# Editing a nanobody's interface with a cupin domain

The target was a cupin type-2 domain-containing protein from an Acidobacteriota bacterium: MSAARLERWDPKDGPPTEKRMMGLMEAEGYEVAVYAYREGTAFPPHEHSQAKCDGVLEGVLRITVGSESWDLGAGDRLYLPAGARHSAQVVGAKTVVSLDGTRW

The starting binder was a nanobody (VHH): QVQLVESGGALVQPGGSLRLSCAASGFTVGDYPSRWYRQAPGKEREWVAGMLIDGSNTSYEDSVKGRFTISRDDARNTVYLQMNSLKPEDTAVYYCNVILGDNYWGQGTQVTVSS

Predicted complex (target, then binder):
Amino acid sequence: MSAARLERWDPKDGPPTEKRMMGLMEAEGYEVAVYAYREGTAFPPHEHSQAKCDGVLEGVLRITVGSESWDLGAGDRLYLPAGARHSAQVVGAKTVVSLDGTRW
Amino acid sequence: QVQLVESGGALVQPGGSLRLSCAASGFTVGDYPSRWYRQAPGKEREWVAGMLIDGSNTSYEDSVKGRFTISRDDARNTVYLQMNSLKPEDTAVYYCNVILGDNYWGQGTQVTVSS
Repeated sequence: MSAARLERWDPKDGPPTEKRMMGLMEAEGYEVAVYAYREGTAFPPHEHSQAKCDGVLEGVLRITVGSESWDLGAGDRLYLPAGARHSAQVVGAKTVVSLDGTRW
Repeated sequence: QVQLVESGGALVQPGGSLRLSCAASGFTVGDYPSRWYRQAPGKEREWVAGMLIDGSNTSYEDSVKGRFTISRDDARNTVYLQMNSLKPEDTAVYYCNVILGDNYWGQGTQVTVSS
């Protein structure tokens, strides 16, 4: 049973923009940093002592927790509890614009 | 070497318009998200506008929405901020910002709105 929780963007809220996604994640208590990951970028399995929220504004980021994987596209957020071991990789040729949320 | 150079700041009357430019070198600006920030005297730098790699995906601080437009000219490797209906509250140094893993900033361009 995965501790990770996926939330999809509600299209009724309009397009997922940096302002909208940043505001949503900050209202949930995350300190958010923005990164860009080019094609071929991958992160080996790792964990954080803090709870994390990985949001995607552009491109597709695959996050793997144990035997489960999620492909995150625009507006998607994956919530990872403290200590959850995961890996990530860019899917396809498009650069990923990521919102990296940390709850202290 | 990554470099961002802002230009176009000026003294204008309330209700006027300006277009700021951010000329980029050392990378292709259209391959990364771009943003404009501003800093008024004695205040913290604040986000004004952002544009994702998809240049049609833009967003704005509430106080400038409908008056400011961020855009990009890929042929000139330049990001713009069109500022219309300027108010004295828009007086600030304007900075462009690009994310290439790390954040990169220009030196800023001064906009002063005063009668």

The site combined a helix bearing target E18 and K19, strands bearing V34, Y35, L57, E58 and V97, and the loop residues P16, T17, R38 and T95. The nanobody's CDR1 reached E18, R38 and V97, its CDR2 gathered around E58, its CDR3 lay against V34 and Y35, and its framework met K19. Residues are numbered sequentially along each chain, not by an antibody scheme. All structures and effects described here came from computation, not from experiment.

## CDR2 around the target's E58

The first mutant carried D54->R in CDR2. The backbone of D54 had hydrogen-bonded to target E58, while its side chain placed one negative charge close to another. The mutant was predicted to bind far more weakly than the starting design. It had no reliable pose, so contacts could not explain why an apparently complementary charge fared so poorly.

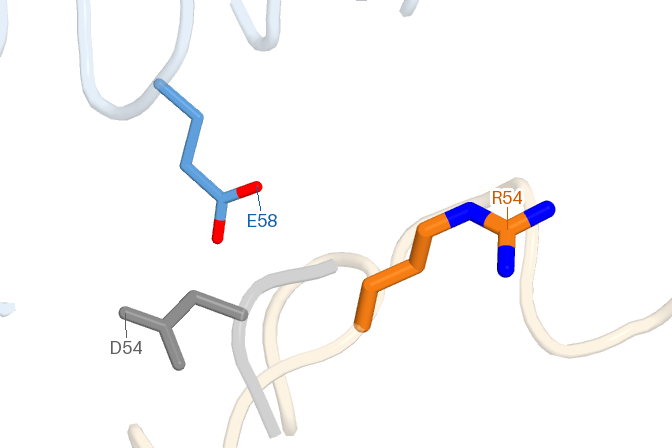
The D54->R edit beside target E58, with the old side chain in gray, the new one in orange and the target's residues in blue. Only one of the repeated predictions is pictured each time, with dashes for its possible hydrogen bonds; only those that persist from model to model count as bonds in the text.

S56->R changed a nearby CDR2 serine that had no lasting contact with the target. This edit was expected to reduce affinity. The arginine could not be placed with any certainty, and its bulk or charge may have disturbed the loop.

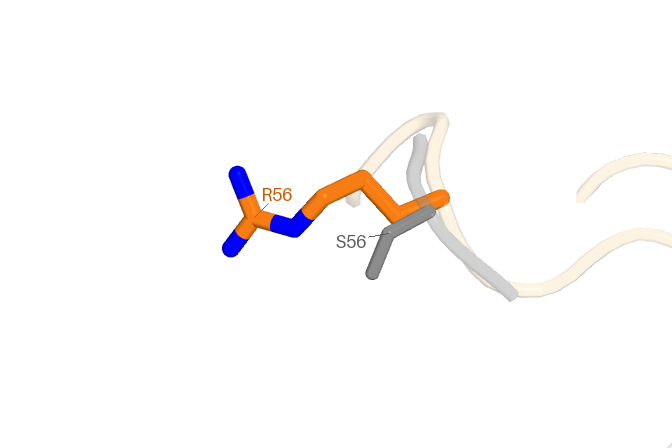
The S56->R edit, with no target residue near enough to draw.

## CDR1 and CDR3 across the helix and strands

D31->Y and R35->Y came together in CDR1, where D31 had grazed target T95 and R35 had formed a salt bridge with target E18. The pair ranked far lower than the starting design and gave no dependable pose. Tyrosine cannot supply a positive charge to E18, which was a plausible cause, although the two edits were not separated.

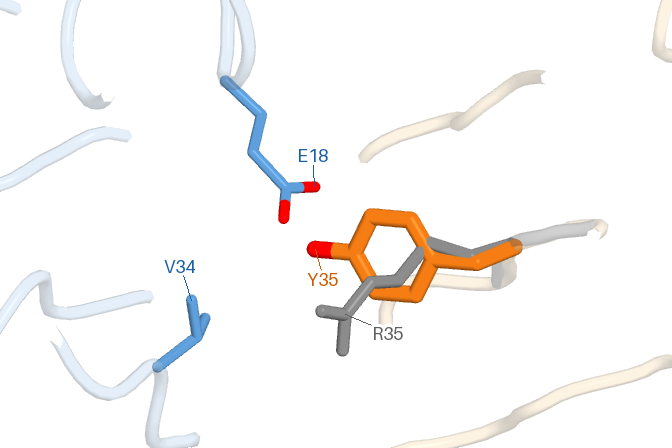
R35->Y laid onto the earlier design's pose, with target E18 and V34.

The next mutant combined D31->K, at the same light contact with target T95, and I99->A in CDR3, where isoleucine had rested against target V34 and Y35. These edits were predicted to weaken binding greatly, and the geometry of the complex became uncertain. Alanine probably left much of that hydrophobic patch uncovered, but the charge reversal at position 31 may also have mattered.

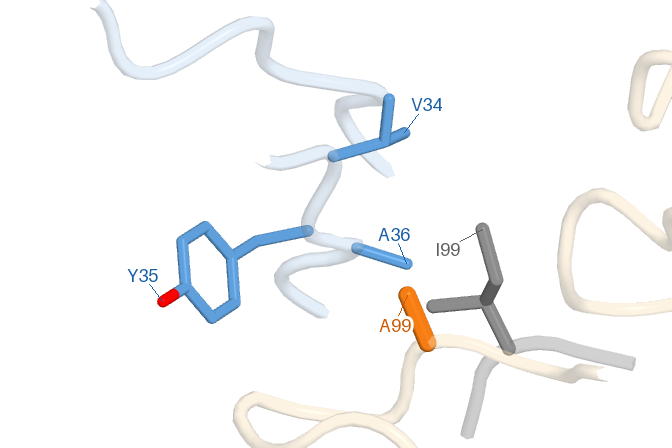
The I99->A edit with target V34, Y35 and A36.

## The CDR2 leucine and the flanking loops

L52->V shortened a CDR2 side chain that had nestled against target L57 and E58. The mutant was predicted to bind worse than the starting design. No clear pose emerged, but valine, though still hydrophobic, may have lacked the reach to fill the same space.

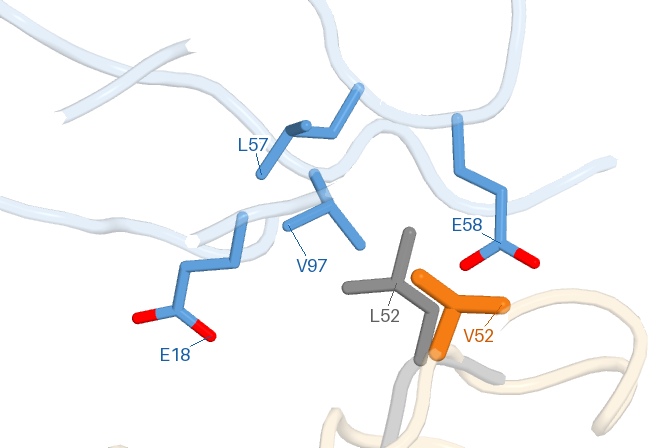
L52->V laid onto the earlier design's pose, with target E18, L57, E58 and V97.

In CDR3, D102->G removed an acidic side chain that had made no consistent contact with the target. The edit was expected to enhance affinity, and this mutant became the best design so far. G102 did not engage the target either, but binder Y32 gained a hydrogen bond to target R38. The benefit was therefore probably indirect, perhaps because glycine allowed the loops to settle differently.

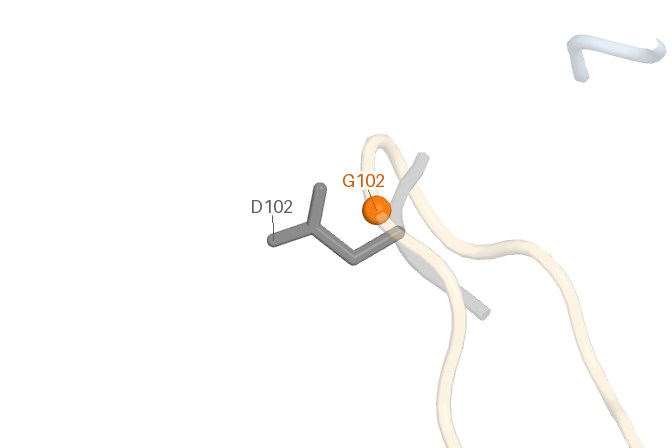
The D102->G edit, with no target residue close enough to be shown.

With G102 carried forward, L52->N was paired with N57->Y in CDR2. The leucine had touched target L57 and E58, and binder N57 had hydrogen-bonded to the backbone of target P16. Predicted binding was far weaker than for the best design so far, with no trustworthy pose. Loss of nonpolar packing, loss of the hydrogen bond, or both could have been responsible.

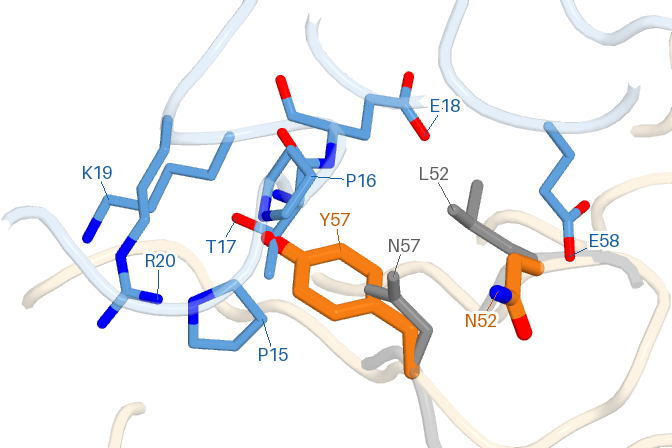
N57->Y and L52->N laid onto the earlier design's pose, with target P15, P16, T17, E18, K19, R20 and E58.

Y32->L replaced the CDR1 tyrosine that lay against target A36 and R38 and hydrogen-bonded to the latter. This mutant ranked far lower, and its contacts could not be established. An aromatic ring offers a flat face to the charged group of an arginine, and the smaller, branched leucine was probably a poor substitute for that surface.

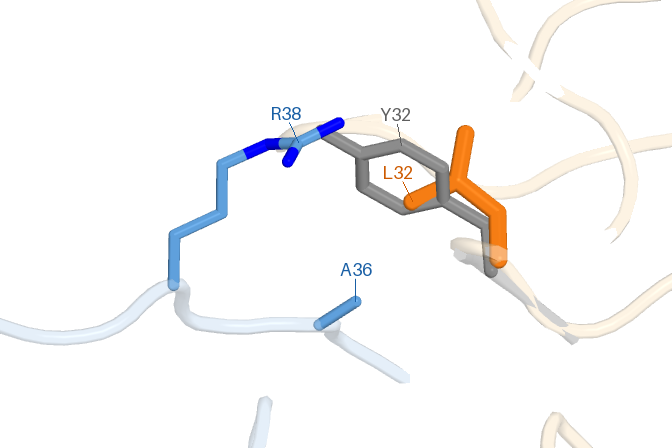
The Y32->L edit with target A36 and R38.

L52->R put a long, positive side chain where leucine had met target L57 and E58. A large reduction in affinity was expected, and the mutant found no convincing pose. Any attraction to the glutamate was presumably outweighed by the cost of fitting a bulky charged group into a packed position.

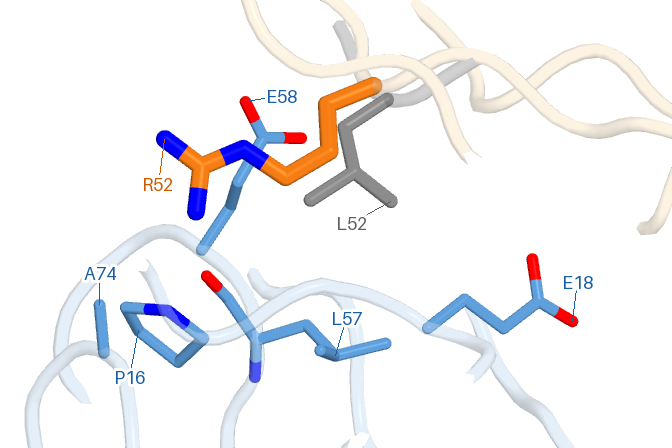
L52->R laid onto the earlier design's pose, with target P16, E18, L57, E58 and A74.

R35->T in CDR1 and N57->G in CDR2 altered two polar contacts, the salt bridge to target E18 and the hydrogen bond to the backbone of target P16. Together they were predicted to weaken binding sharply. The pose was unresolved, but neither replacement had the side-chain group that made the original contact, so either could have contributed.

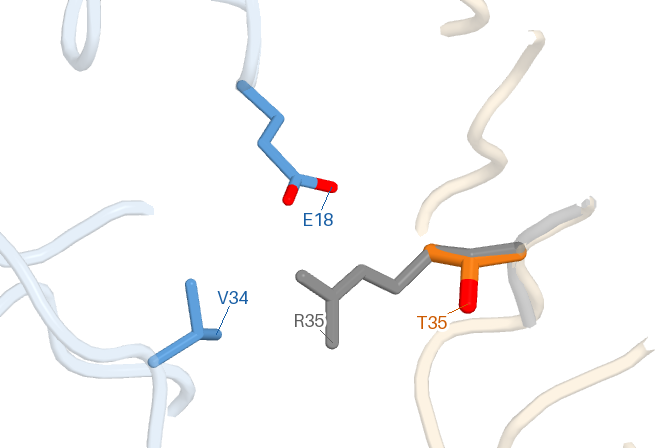
R35->T laid onto the earlier design's pose, with target E18 and V34.

L52->N was then made alone, placing a polar amide at the leucine's contact with target L57 and E58. The mutant was predicted to bind far worse and could not be positioned reliably. This edit was thus enough for a large predicted loss without N57->Y. Because asparagine roughly resembles leucine in shape, the result suggested a need for nonpolar character.

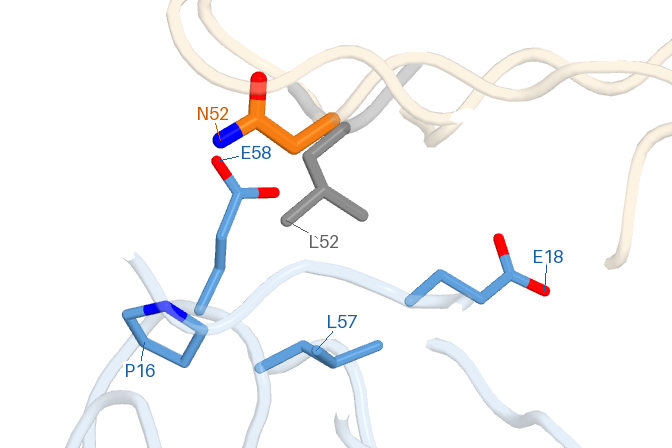
L52->N laid onto the earlier design's pose, with target P16, E18, L57 and E58.

G102->L added a hydrophobic side chain to the CDR3 glycine, which had no persistent target contact. It ranked lower than the best design so far, so glycine stayed. The leucine found no stable partner, the hydrogen bond from binder Y32 to target R38 disappeared, and binder K65 came close to the similarly charged target K19. With both aspartate and leucine behind glycine, backbone freedom seemed to matter here.

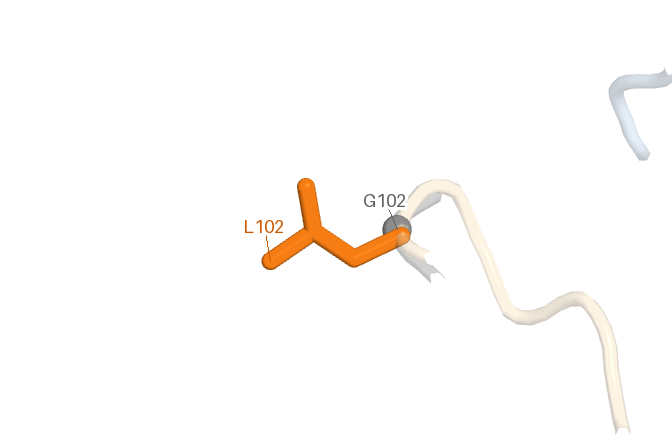
The G102->L edit, with no target residue within drawing range.

## The contacts at the target's R38 and E58

Y32->H in CDR1 was combined with I53->L in CDR2. Y32 had touched target A36 and R38, with a hydrogen bond to R38. I53 had fitted against target E58, T95 and V97 while its backbone bonded to E58. The pair was expected to reduce affinity greatly and yielded no well-defined complex. A smaller ring and a shifted branch point could each have loosened the packing.

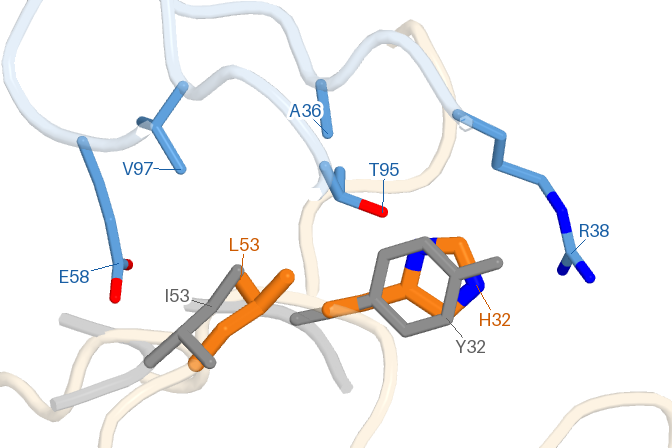
The I53->L and Y32->H edits with target A36, R38, E58, T95 and V97.

D54->S put a small, neutral residue at the CDR2 position whose backbone hydrogen-bonded to target E58. The mutant ranked far lower. Yet serine kept that bond and added another to E58, and binder D31 gained a salt bridge with target R38, while binder I53 lost its packing against E58. That loss may have mattered, but the contacts did not clearly explain so large a drop. Since arginine had also fared poorly, aspartate may have helped to shape the loop.

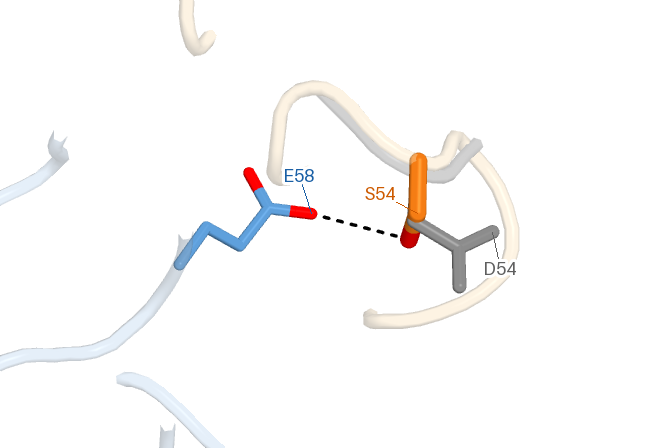
The D54->S edit with target E58.

Y32->W enlarged the CDR1 ring that lay on target A36 and R38 and removed the hydroxyl of a residue that had hydrogen-bonded to R38. This mutant was predicted to bind more tightly and became the best design so far. W32 retained both packing partners without the hydrogen bond, and neighboring binder P33 gained contact with A36. Taken with the leucine and histidine mutants, this suggested that a broad aromatic surface mattered more than the hydrogen bond.

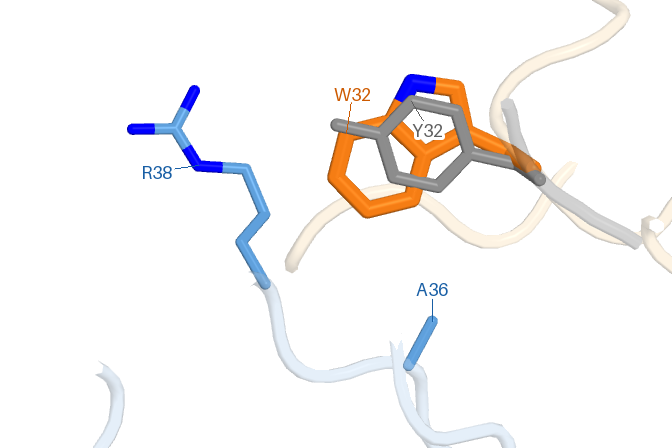
The Y32->W edit with target A36 and R38.

On the design now carrying W32 and G102, L52->H and N57->Y introduced two rings into CDR2. L52 had leaned on target L57 and E58, while binder N57 had touched target T17 and bonded to the backbone of P16. Binding was predicted to weaken greatly, and no credible pose was found. Crowding or mismatched polarity was possible, but neither edit was tested alone.

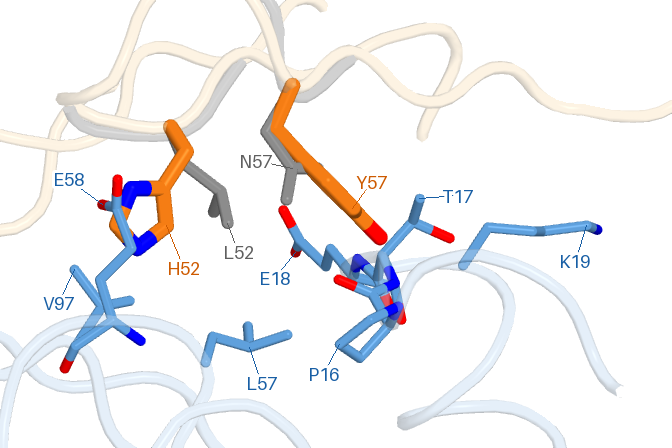
L52->H and N57->Y laid onto the earlier design's pose, with target P16, T17, E18, K19, L57, E58 and V97.

L52->K offered a flexible, positive side chain in place of the leucine beside target L57 and E58. The mutant was predicted to bind much more weakly than the best design so far, and its placement remained doubtful. As with arginine, the likely lesson was that a residue next to a glutamate can be there for packing and gain nothing from an opposite charge.

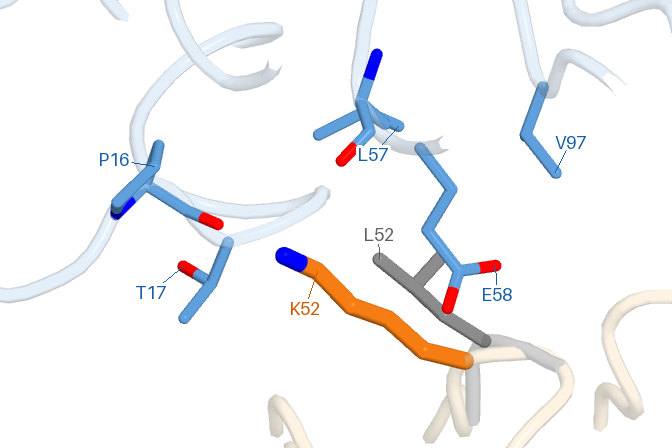
L52->K laid onto the earlier design's pose, with target P16, T17, L57, E58 and V97.

L52->F kept the residue facing target L57 and E58 hydrophobic but made it larger and flatter. It ranked far lower and gave no firm pose. Nonpolar character was apparently not sufficient. With valine probably too short and phenylalanine too bulky, the space seemed to suit the particular size and shape of leucine.

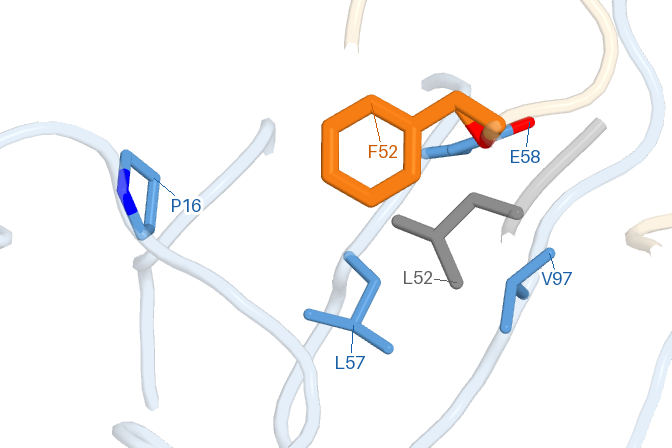
The L52->F edit with target P16, L57, E58 and V97.

## CDR3 beside the target's strand

L100->I and G101->D changed adjacent CDR3 residues, neither of which had held a regular contact with the target. The pair was predicted to strengthen binding, and both edits were kept. I100 only brushed target A36, D101 had no steady partner, and binder P33 lost its contact with A36. These contacts did not explain the gain. A change in loop conformation was possible, and neither edit could be credited alone.

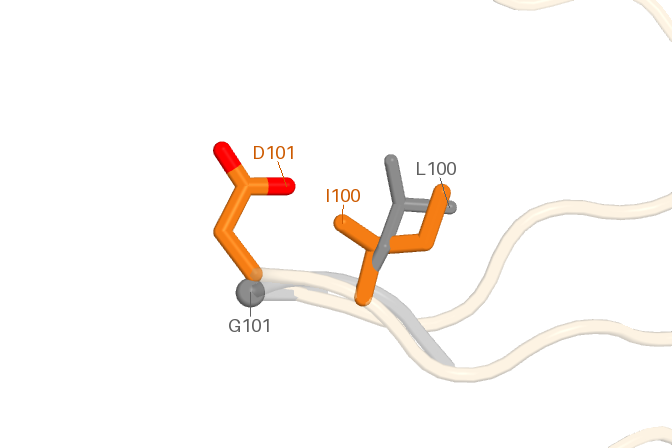
The L100->I and G101->D edits, with no target residue near enough to appear.

## The interface as a whole

The best design overall carried Y32->W, L100->I, G101->D and D102->G: QVQLVESGGALVQPGGSLRLSCAASGFTVGDWPSRWYRQAPGKEREWVAGMLIDGSNTSYEDSVKGRFTISRDDARNTVYLQMNSLKPEDTAVYYCNVIIDGNYWGQGTQVTVSS

It was predicted to bind far better than the starting design, and its interface was modelled with confidence. Of the changed residues, only W32 made substantial contact with the target.

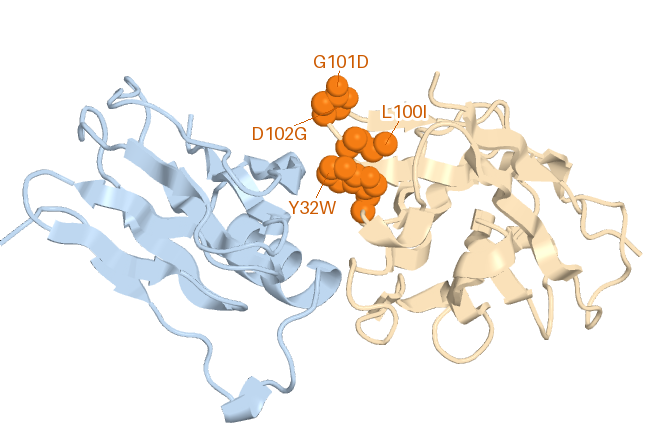
The whole final complex, with the target in pale blue, the binder in pale orange and the side chains that differ from the start as orange spheres.

For this target, the predictions favored a large aromatic residue at binder position 32 against target A36 and R38, leucine at 52 against target L57 and E58, and aspartate at 54 despite its nearness to E58. They were also consistent with keeping the binder's positive R35 for target E18, its branched hydrophobic I53 for E58, T95 and V97, its N57 amide for the P16 backbone, and its I99 for V34 and Y35, although those positions changed only in paired edits. Binder P33 on target V97, and binder W47, S59 and D62 around target K19, completed the interface but were never varied.

In CDR3, the predictions preferred glycine at 102 and the I100 and D101 pair, probably for their effect on the loop. They argued against making position 52 polar, charged, smaller or larger, against giving up the ring at 32, and against adding positive charge to CDR2 merely because the target's E58 lay nearby.